# Shaping a nanobody interface for a DUF2195 family protein

How can a binder cover a surface where oily and charged groups lie side by side? This site on a DUF2195 family protein from Enterobacteriaceae mixes aromatic and aliphatic side chains, which gain from burial, with carboxylates and backbone groups that are costly to strip of water. All structures and binding outcomes here are computed estimates, and none has been tested by experiment.

Target sequence: MGNGCWILKYGCTVCTRNISEIPIYSSLRACVDIKPLKLRHVNNLLILNAEFTVKKNIQQCGCFYSFAHYVSVLLTQEPGEALTNPENHLQEGKFPLEKSRAQDLVISSESFWVKNKKLAVFIDCDWPGG

Starting nanobody: QVQLAESGGGLVQPGGSLRLSCSASGGILGIFAMGWYRQAPGKQRELVASILGGGGDDTNYADSVKGRFTISRDNVEKRVYLEMNNLKPEDTAVYYCNAQTMRYAYWGQGTQVTVSS

Predicted starting complex, target first:
């Protein structure tokens, strides 16, 4: 049924997926090492914690700002095609990336619904005007 | 508006090679990925190869071209290349350059590749 299940104190079963089942695609890897650390459920949220190790200022990778922008995507098709269809976008956010940090990325606000879905995270510069 | 400029198509014999080139102009901000699609007569457009921006090695290939085609990207310029080796008649198609931001996909006008004796 799910990807990794376990039984909680009151007989509830929580299924967790393997963190490697959510690929991270990024245009920033020449400047930033991105390492997924932990995948967890908090209430109805599916959260991916990842470590961002800044090797070079992301403006050297072409960013205008020192912020990154992520979007989590339901992979209904090839990753590039899934990304450009707004109906597949689940969550998005921006975070400062001037220096190395761990960052929580909300992947879904409906963690049960997505447990059997193919997911990906795309991370790019934050751009002026979107 | 954004323009994608393609070059390198043509007629070639089976077993031959071609190199397609594509550049993006018009100041596209945030090109996340570039790639190539193709469409043969009577068929749906299909992905041939794609490469993510930012100097990474994240490439994706259609099964039918793996080991024969190589996509590459100029890290300094908004340019992508497709080296096509050991071409077969079934590779005959119009090849389209594609550039993707997180919001929009942009397409070239296409360049014809014909593999025939």

Numbering is sequential along each chain, rather than by an antibody scheme. Each step mutates the reference, the best design so far, and is compared with it.

## CDR1 and CDR3 at the target's strands and nearby loops

Step 1, Phe32→Ile, gives a poorer predicted binder. In CDR1, Phe32 lies against target Tyr25, Ser26, Ser27, Leu83, Phe122 and Asp124. The variant has no reliable pose, but a shorter, β-branched side chain plausibly cannot span this patch.

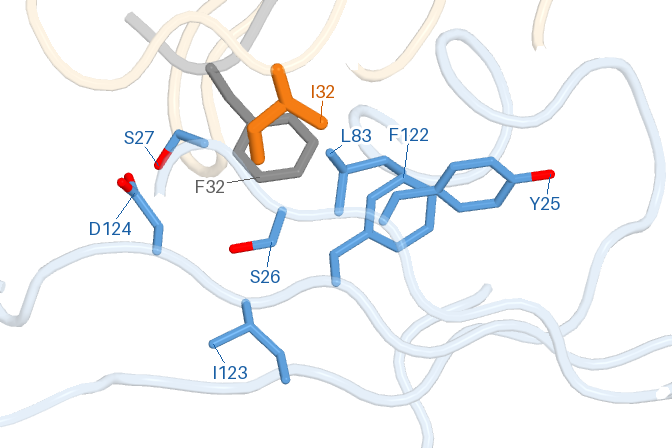
Phe32→Ile near target Tyr25, Leu83 and Phe122, with the old side chain gray, the new one orange and target residues blue. Only one of the repeated predictions is pictured each time, with dashes for its possible hydrogen bonds; a bond that most other predictions lack is treated as absent in the text.

Step 2 makes Arg103→Asp, and the result is a poorer predicted binder. The CDR3 arginine hydrogen-bonds to the backbone of target Gly130. Aspartate has neither its reach nor its donor groups, although the variant's placement is too uncertain to show what matters.

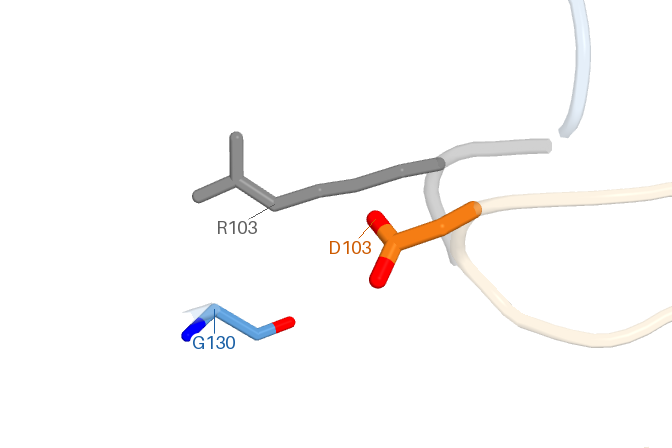
Arg103→Asp beside target Gly130.

With Met102→Ser, step 3 yields a far poorer predicted binder. Met102 in CDR3 rests on target Val71, Leu83, Phe122 and Asp124, a largely nonpolar surface. No dependable pose emerges for the variant, whose small, polar serine would probably leave that surface uncovered.

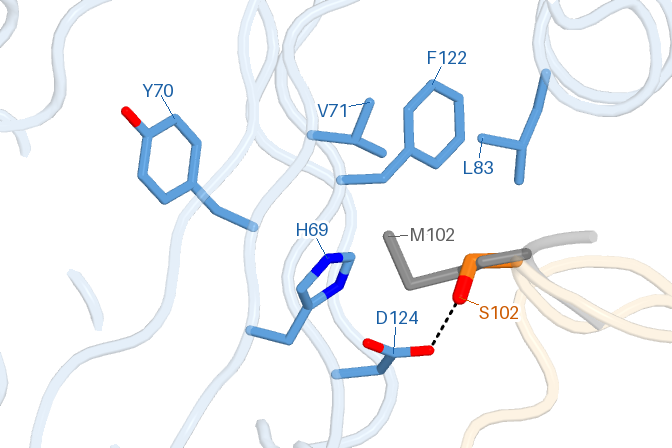
Met102→Ser with target Val71, Leu83, Phe122 and Asp124.

Step 4, Gly54→Phe/Met102→Gln, is a far poorer predicted binder. Gly54 in CDR2 only grazes target Ser27, Arg29 and Ala30, where a ring might not fit. Glutamine approaches methionine in length but would bring an amide to a hydrophobic patch. The variant cannot be placed reliably, and either mutation could be responsible.

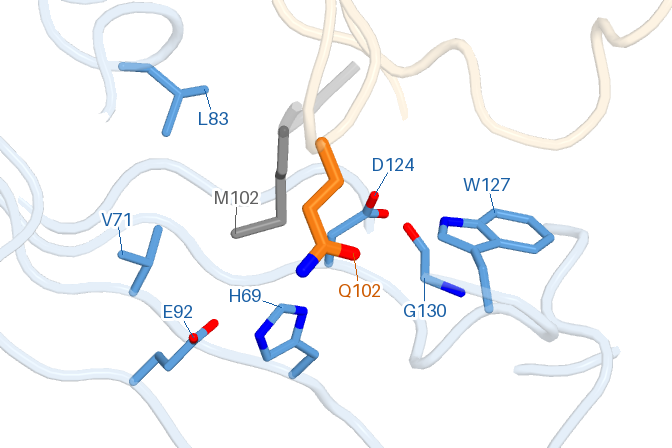
Met102→Gln near target His69, Val71 and Leu83, with the variant laid onto the earlier design's pose.

Leu29→Phe/Gly30→Ser/Ala105→Ser, in step 5, produces a much poorer predicted binder. In CDR1, Leu29 leans on target Trp127 and Gly30 skims target Asp124 and Trp127, while Ala105 in CDR3 brushes target Thr84. Added bulk or lost glycine flexibility may disturb CDR1, but three changes and no trustworthy pose leave the cause open.

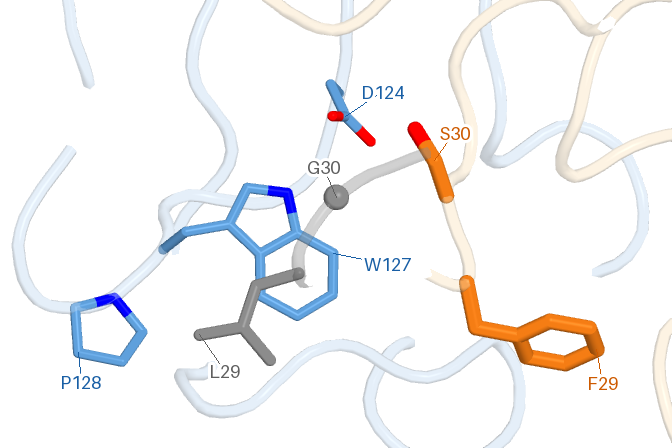
Leu29→Phe/Gly30→Ser near target Asp124, Trp127 and Pro128, with the variant laid onto the earlier design's pose.

Step 6 combines Gly30→Lys/Met102→Phe and gives a far poorer predicted binder. Lysine might seem suited to nearby target Asp124, and phenylalanine to methionine's nonpolar patch, yet no convincing complex results. A rigid ring may fit where methionine bends only with difficulty, or position 30 may lack room.

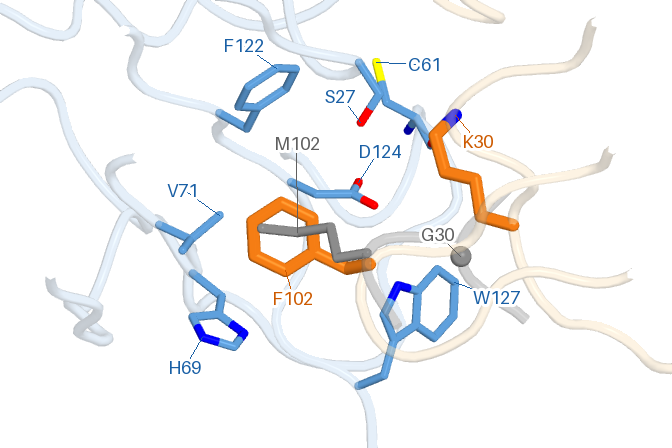
Gly30→Lys/Met102→Phe with target Val71, Phe122, Asp124 and Trp127.

In step 7, Gly30→Trp/Phe32→His/Met102→Trp makes a much poorer predicted binder. Both binder residues that meet target Leu83 and Phe122 change, one becoming more polar and the other larger, and an indole is added at the glycine. Crowding is a reasonable guess, with no settled pose to check it.

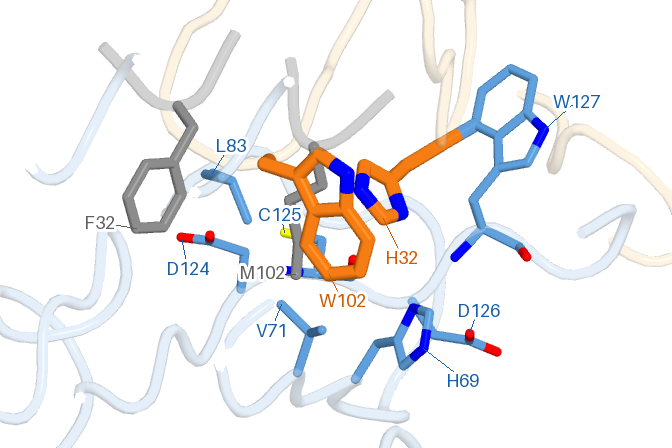
Phe32→His/Met102→Trp with target His69, Val71, Leu83 and Asp124.

Step 8, Phe32→Val, gives a poorer predicted binder, so the starting design remains the reference. The pose is again uncertain. Like isoleucine, valine branches near the backbone and probably cannot bridge target Ser26 and Phe122 as the ring does.

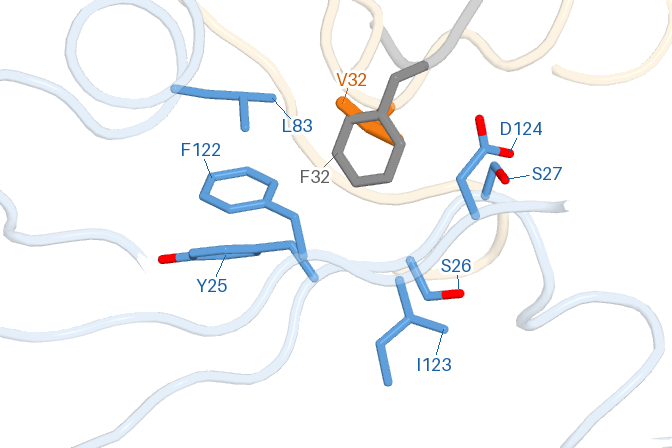
Phe32→Val with target Tyr25, Ser26, Leu83 and Phe122.

## The surface around target Tyr25 and Ser26

Step 9 introduces Leu52→Thr/Tyr104→Gly, and the design is a better predicted binder that becomes the reference. Thr52 in CDR2 keeps leucine's contact with target Tyr25 and adds target Pro79. Position 104 in CDR3 stays marginal to target Thr84. Elsewhere, binder Leu29 gains target Ser27, Gly62 and Cys125, while framework Tyr37 and Leu47 lose their packing against target Glu81 and Glu78, respectively. The smaller side chains may let the nanobody settle differently, though neither can be credited alone.

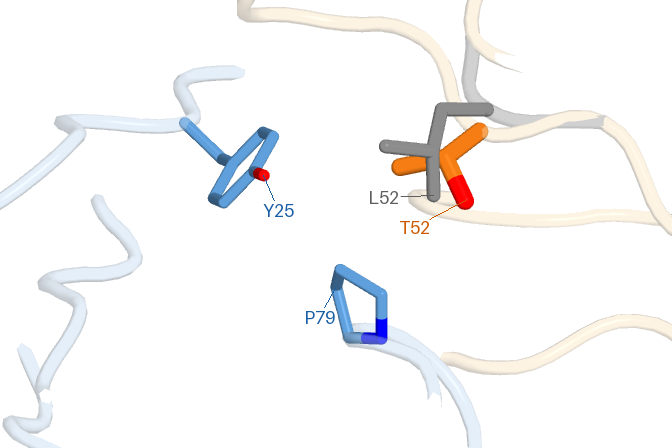
Leu52→Thr with target Tyr25 and Pro79, the old binder laid onto the new pose.

Phe32→Met, in step 10, is about as good a predicted binder as the reference and is not kept. Methionine retains target Ser26, Leu83, Phe122 and Asp124, and exchanges Tyr25 for Ser27. Binder Met102 picks up target Ile123, and binder Ala105 leaves target Thr84. Set beside isoleucine and valine, albeit in a different background, this suggests that reach and shape matter more than aromaticity.

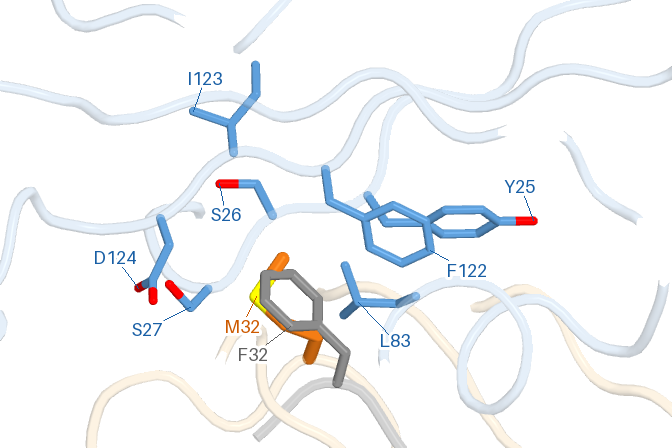
Phe32→Met with target Tyr25, Ser27, Leu83 and Phe122.

Step 11, Gly54→Asn/Gly104→Gln, leaves predicted binding essentially unchanged, and the reference stands. Where Gly54 has no consistent partner, Asn54 hydrogen-bonds to target Arg29 and the backbone of target Ser26. Gln104 only grazes target Thr84, which gains a bond to the backbone of binder Thr101 but loses packing from binder Gln100 and Ala105. The new hydrogen bonds may merely repay displaced water and lost packing.

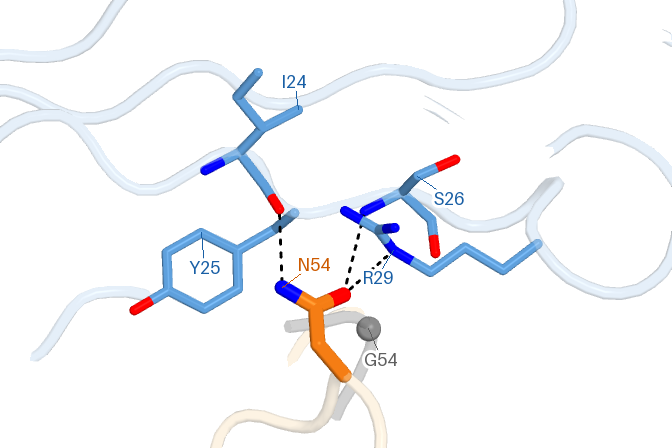
Gly54→Asn with target Ile24, Tyr25, Ser26 and Arg29.

Step 12 makes Gly53→Glu, giving a better predicted binder that is carried forward. This CDR2 position scarcely meets target Tyr25 before or after, so its own contacts do not explain the gain. Binder Tyr37 now packs against target Glu81, and binder Met102 against target Ile123, which suggests an indirect effect.

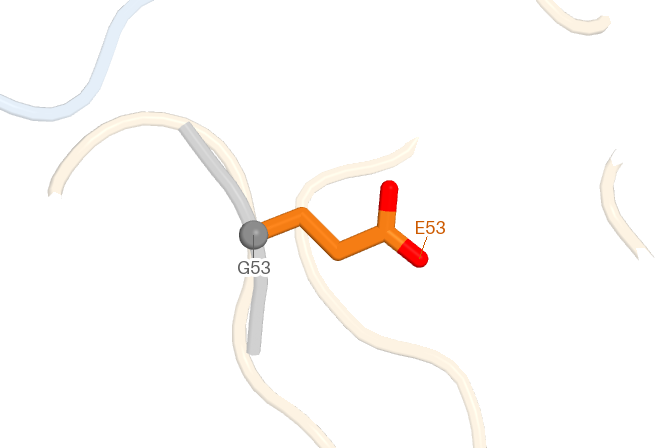
Gly53→Glu, with no target residue close enough to be drawn.

## The target's Pro79–Thr84 stretch and C-terminus

With Ala33→Ser/Glu53→Thr/Gln100→Gly, step 13 is a better predicted binder and replaces the reference. Ser33 in CDR1 sits against target Gly80, which alanine only brushes, and Thr53 remains peripheral to target Tyr25. Gly100 in CDR3 gives up glutamine's packing with target Gly80 and Thr84 and its hydrogen bond to the latter. Binder Thr52 gains a hydrogen bond to the target Gly80 backbone and binder Phe32 reaches target Ser27, while binder Tyr37 releases target Glu81. Removing bulk may let this helical stretch approach CDR1 and CDR2, but the three contributions are not separated.

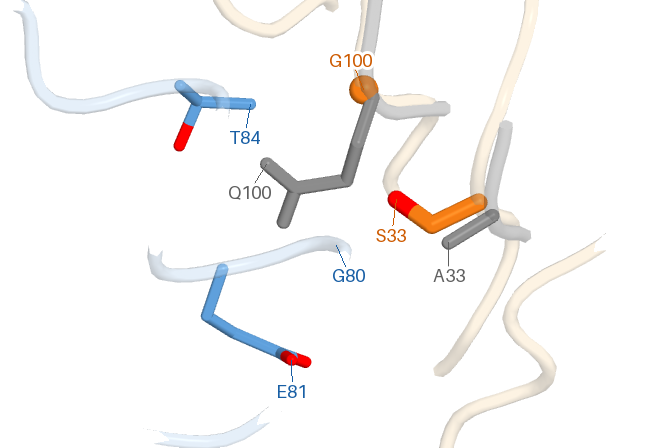
Ala33→Ser/Gln100→Gly with target Gly80, Glu81 and Thr84.

Step 14, Ser50→Glu/Thr53→Ala, gives a far poorer predicted binder and is dropped. Ser50 in CDR2 hydrogen-bonds to target Glu81, whereas Glu50 sets one negative charge beside another. Ala53, like threonine, hardly meets target Tyr25. Other contacts shift: binder Ser33 loses target Gly80, for example, and binder Tyr37 regains its bond to target Glu81. Repulsion is the likeliest cause, though it is not tested alone.

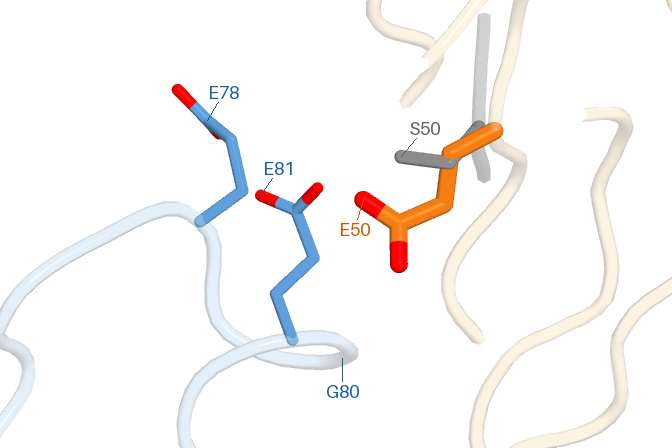
Ser50→Glu with target Glu78, Gly80 and Glu81.

In step 15, Arg103→Glu yields a comparable predicted binder, and the reference keeps arginine. Glutamate gives up the hydrogen bond and packing at target Gly130, and CDR1 loses contacts with target Gly62 and Ser27. The arginine bond thus appears dispensable here. Charge alone seems not to explain the earlier aspartate result, which may reflect its shorter side chain or the different background.

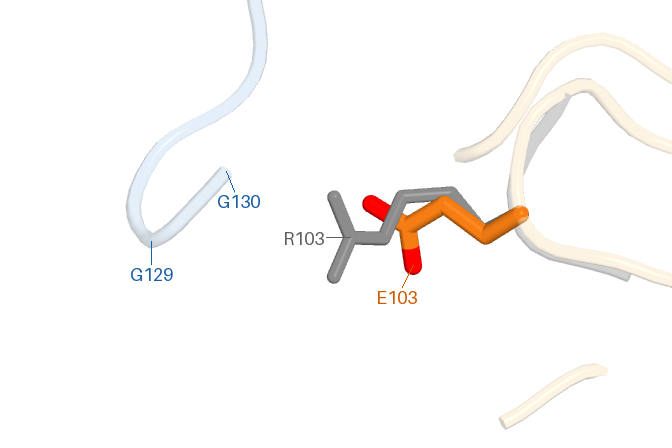
Arg103→Glu with target Gly129 and Gly130.

## The interface as a whole

The best design comes from step 13 and carries Ala33→Ser/Leu52→Thr/Gly53→Thr/Gln100→Gly/Tyr104→Gly. It is a far better predicted binder than the start, with an interface modelled at moderate confidence.

Final nanobody: QVQLAESGGGLVQPGGSLRLSCSASGGILGIFSMGWYRQAPGKQRELVASITTGGGDDTNYADSVKGRFTISRDNVEKRVYLEMNNLKPEDTAVYYCNAGTMRGAYWGQGTQVTVSS

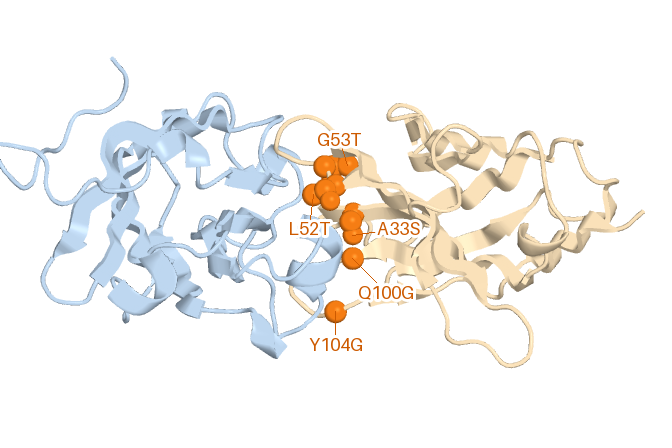
The final complex, with the target pale blue, the binder pale orange and side chains that differ from the start as orange spheres.

The predictions favor long, hydrophobic side chains at binder positions 32 and 102, covering the surface around target Phe122. Phenylalanine or methionine serves at 32. Methionine is preferred at 102, although only serine is tested there alone. Beside them, binder Leu29 covers target Trp127.

Around this core, the favored designs have small residues: Ser33 and Thr52 at target Gly80, Ser50 donating a hydrogen bond to target Glu81, and glycines at 100 and 104. This evidence comes from combined mutations. Binder position 103 accepts arginine or glutamate in the final background, and extra hydrogen bonds from position 54 bring no evident gain.

The predictions argue against isoleucine or valine at 32, serine at 102, aspartate at 103 and, probably, a negative charge at 50. Gly30 is best retained, since every variant replacing it fares much worse, though always alongside other mutations.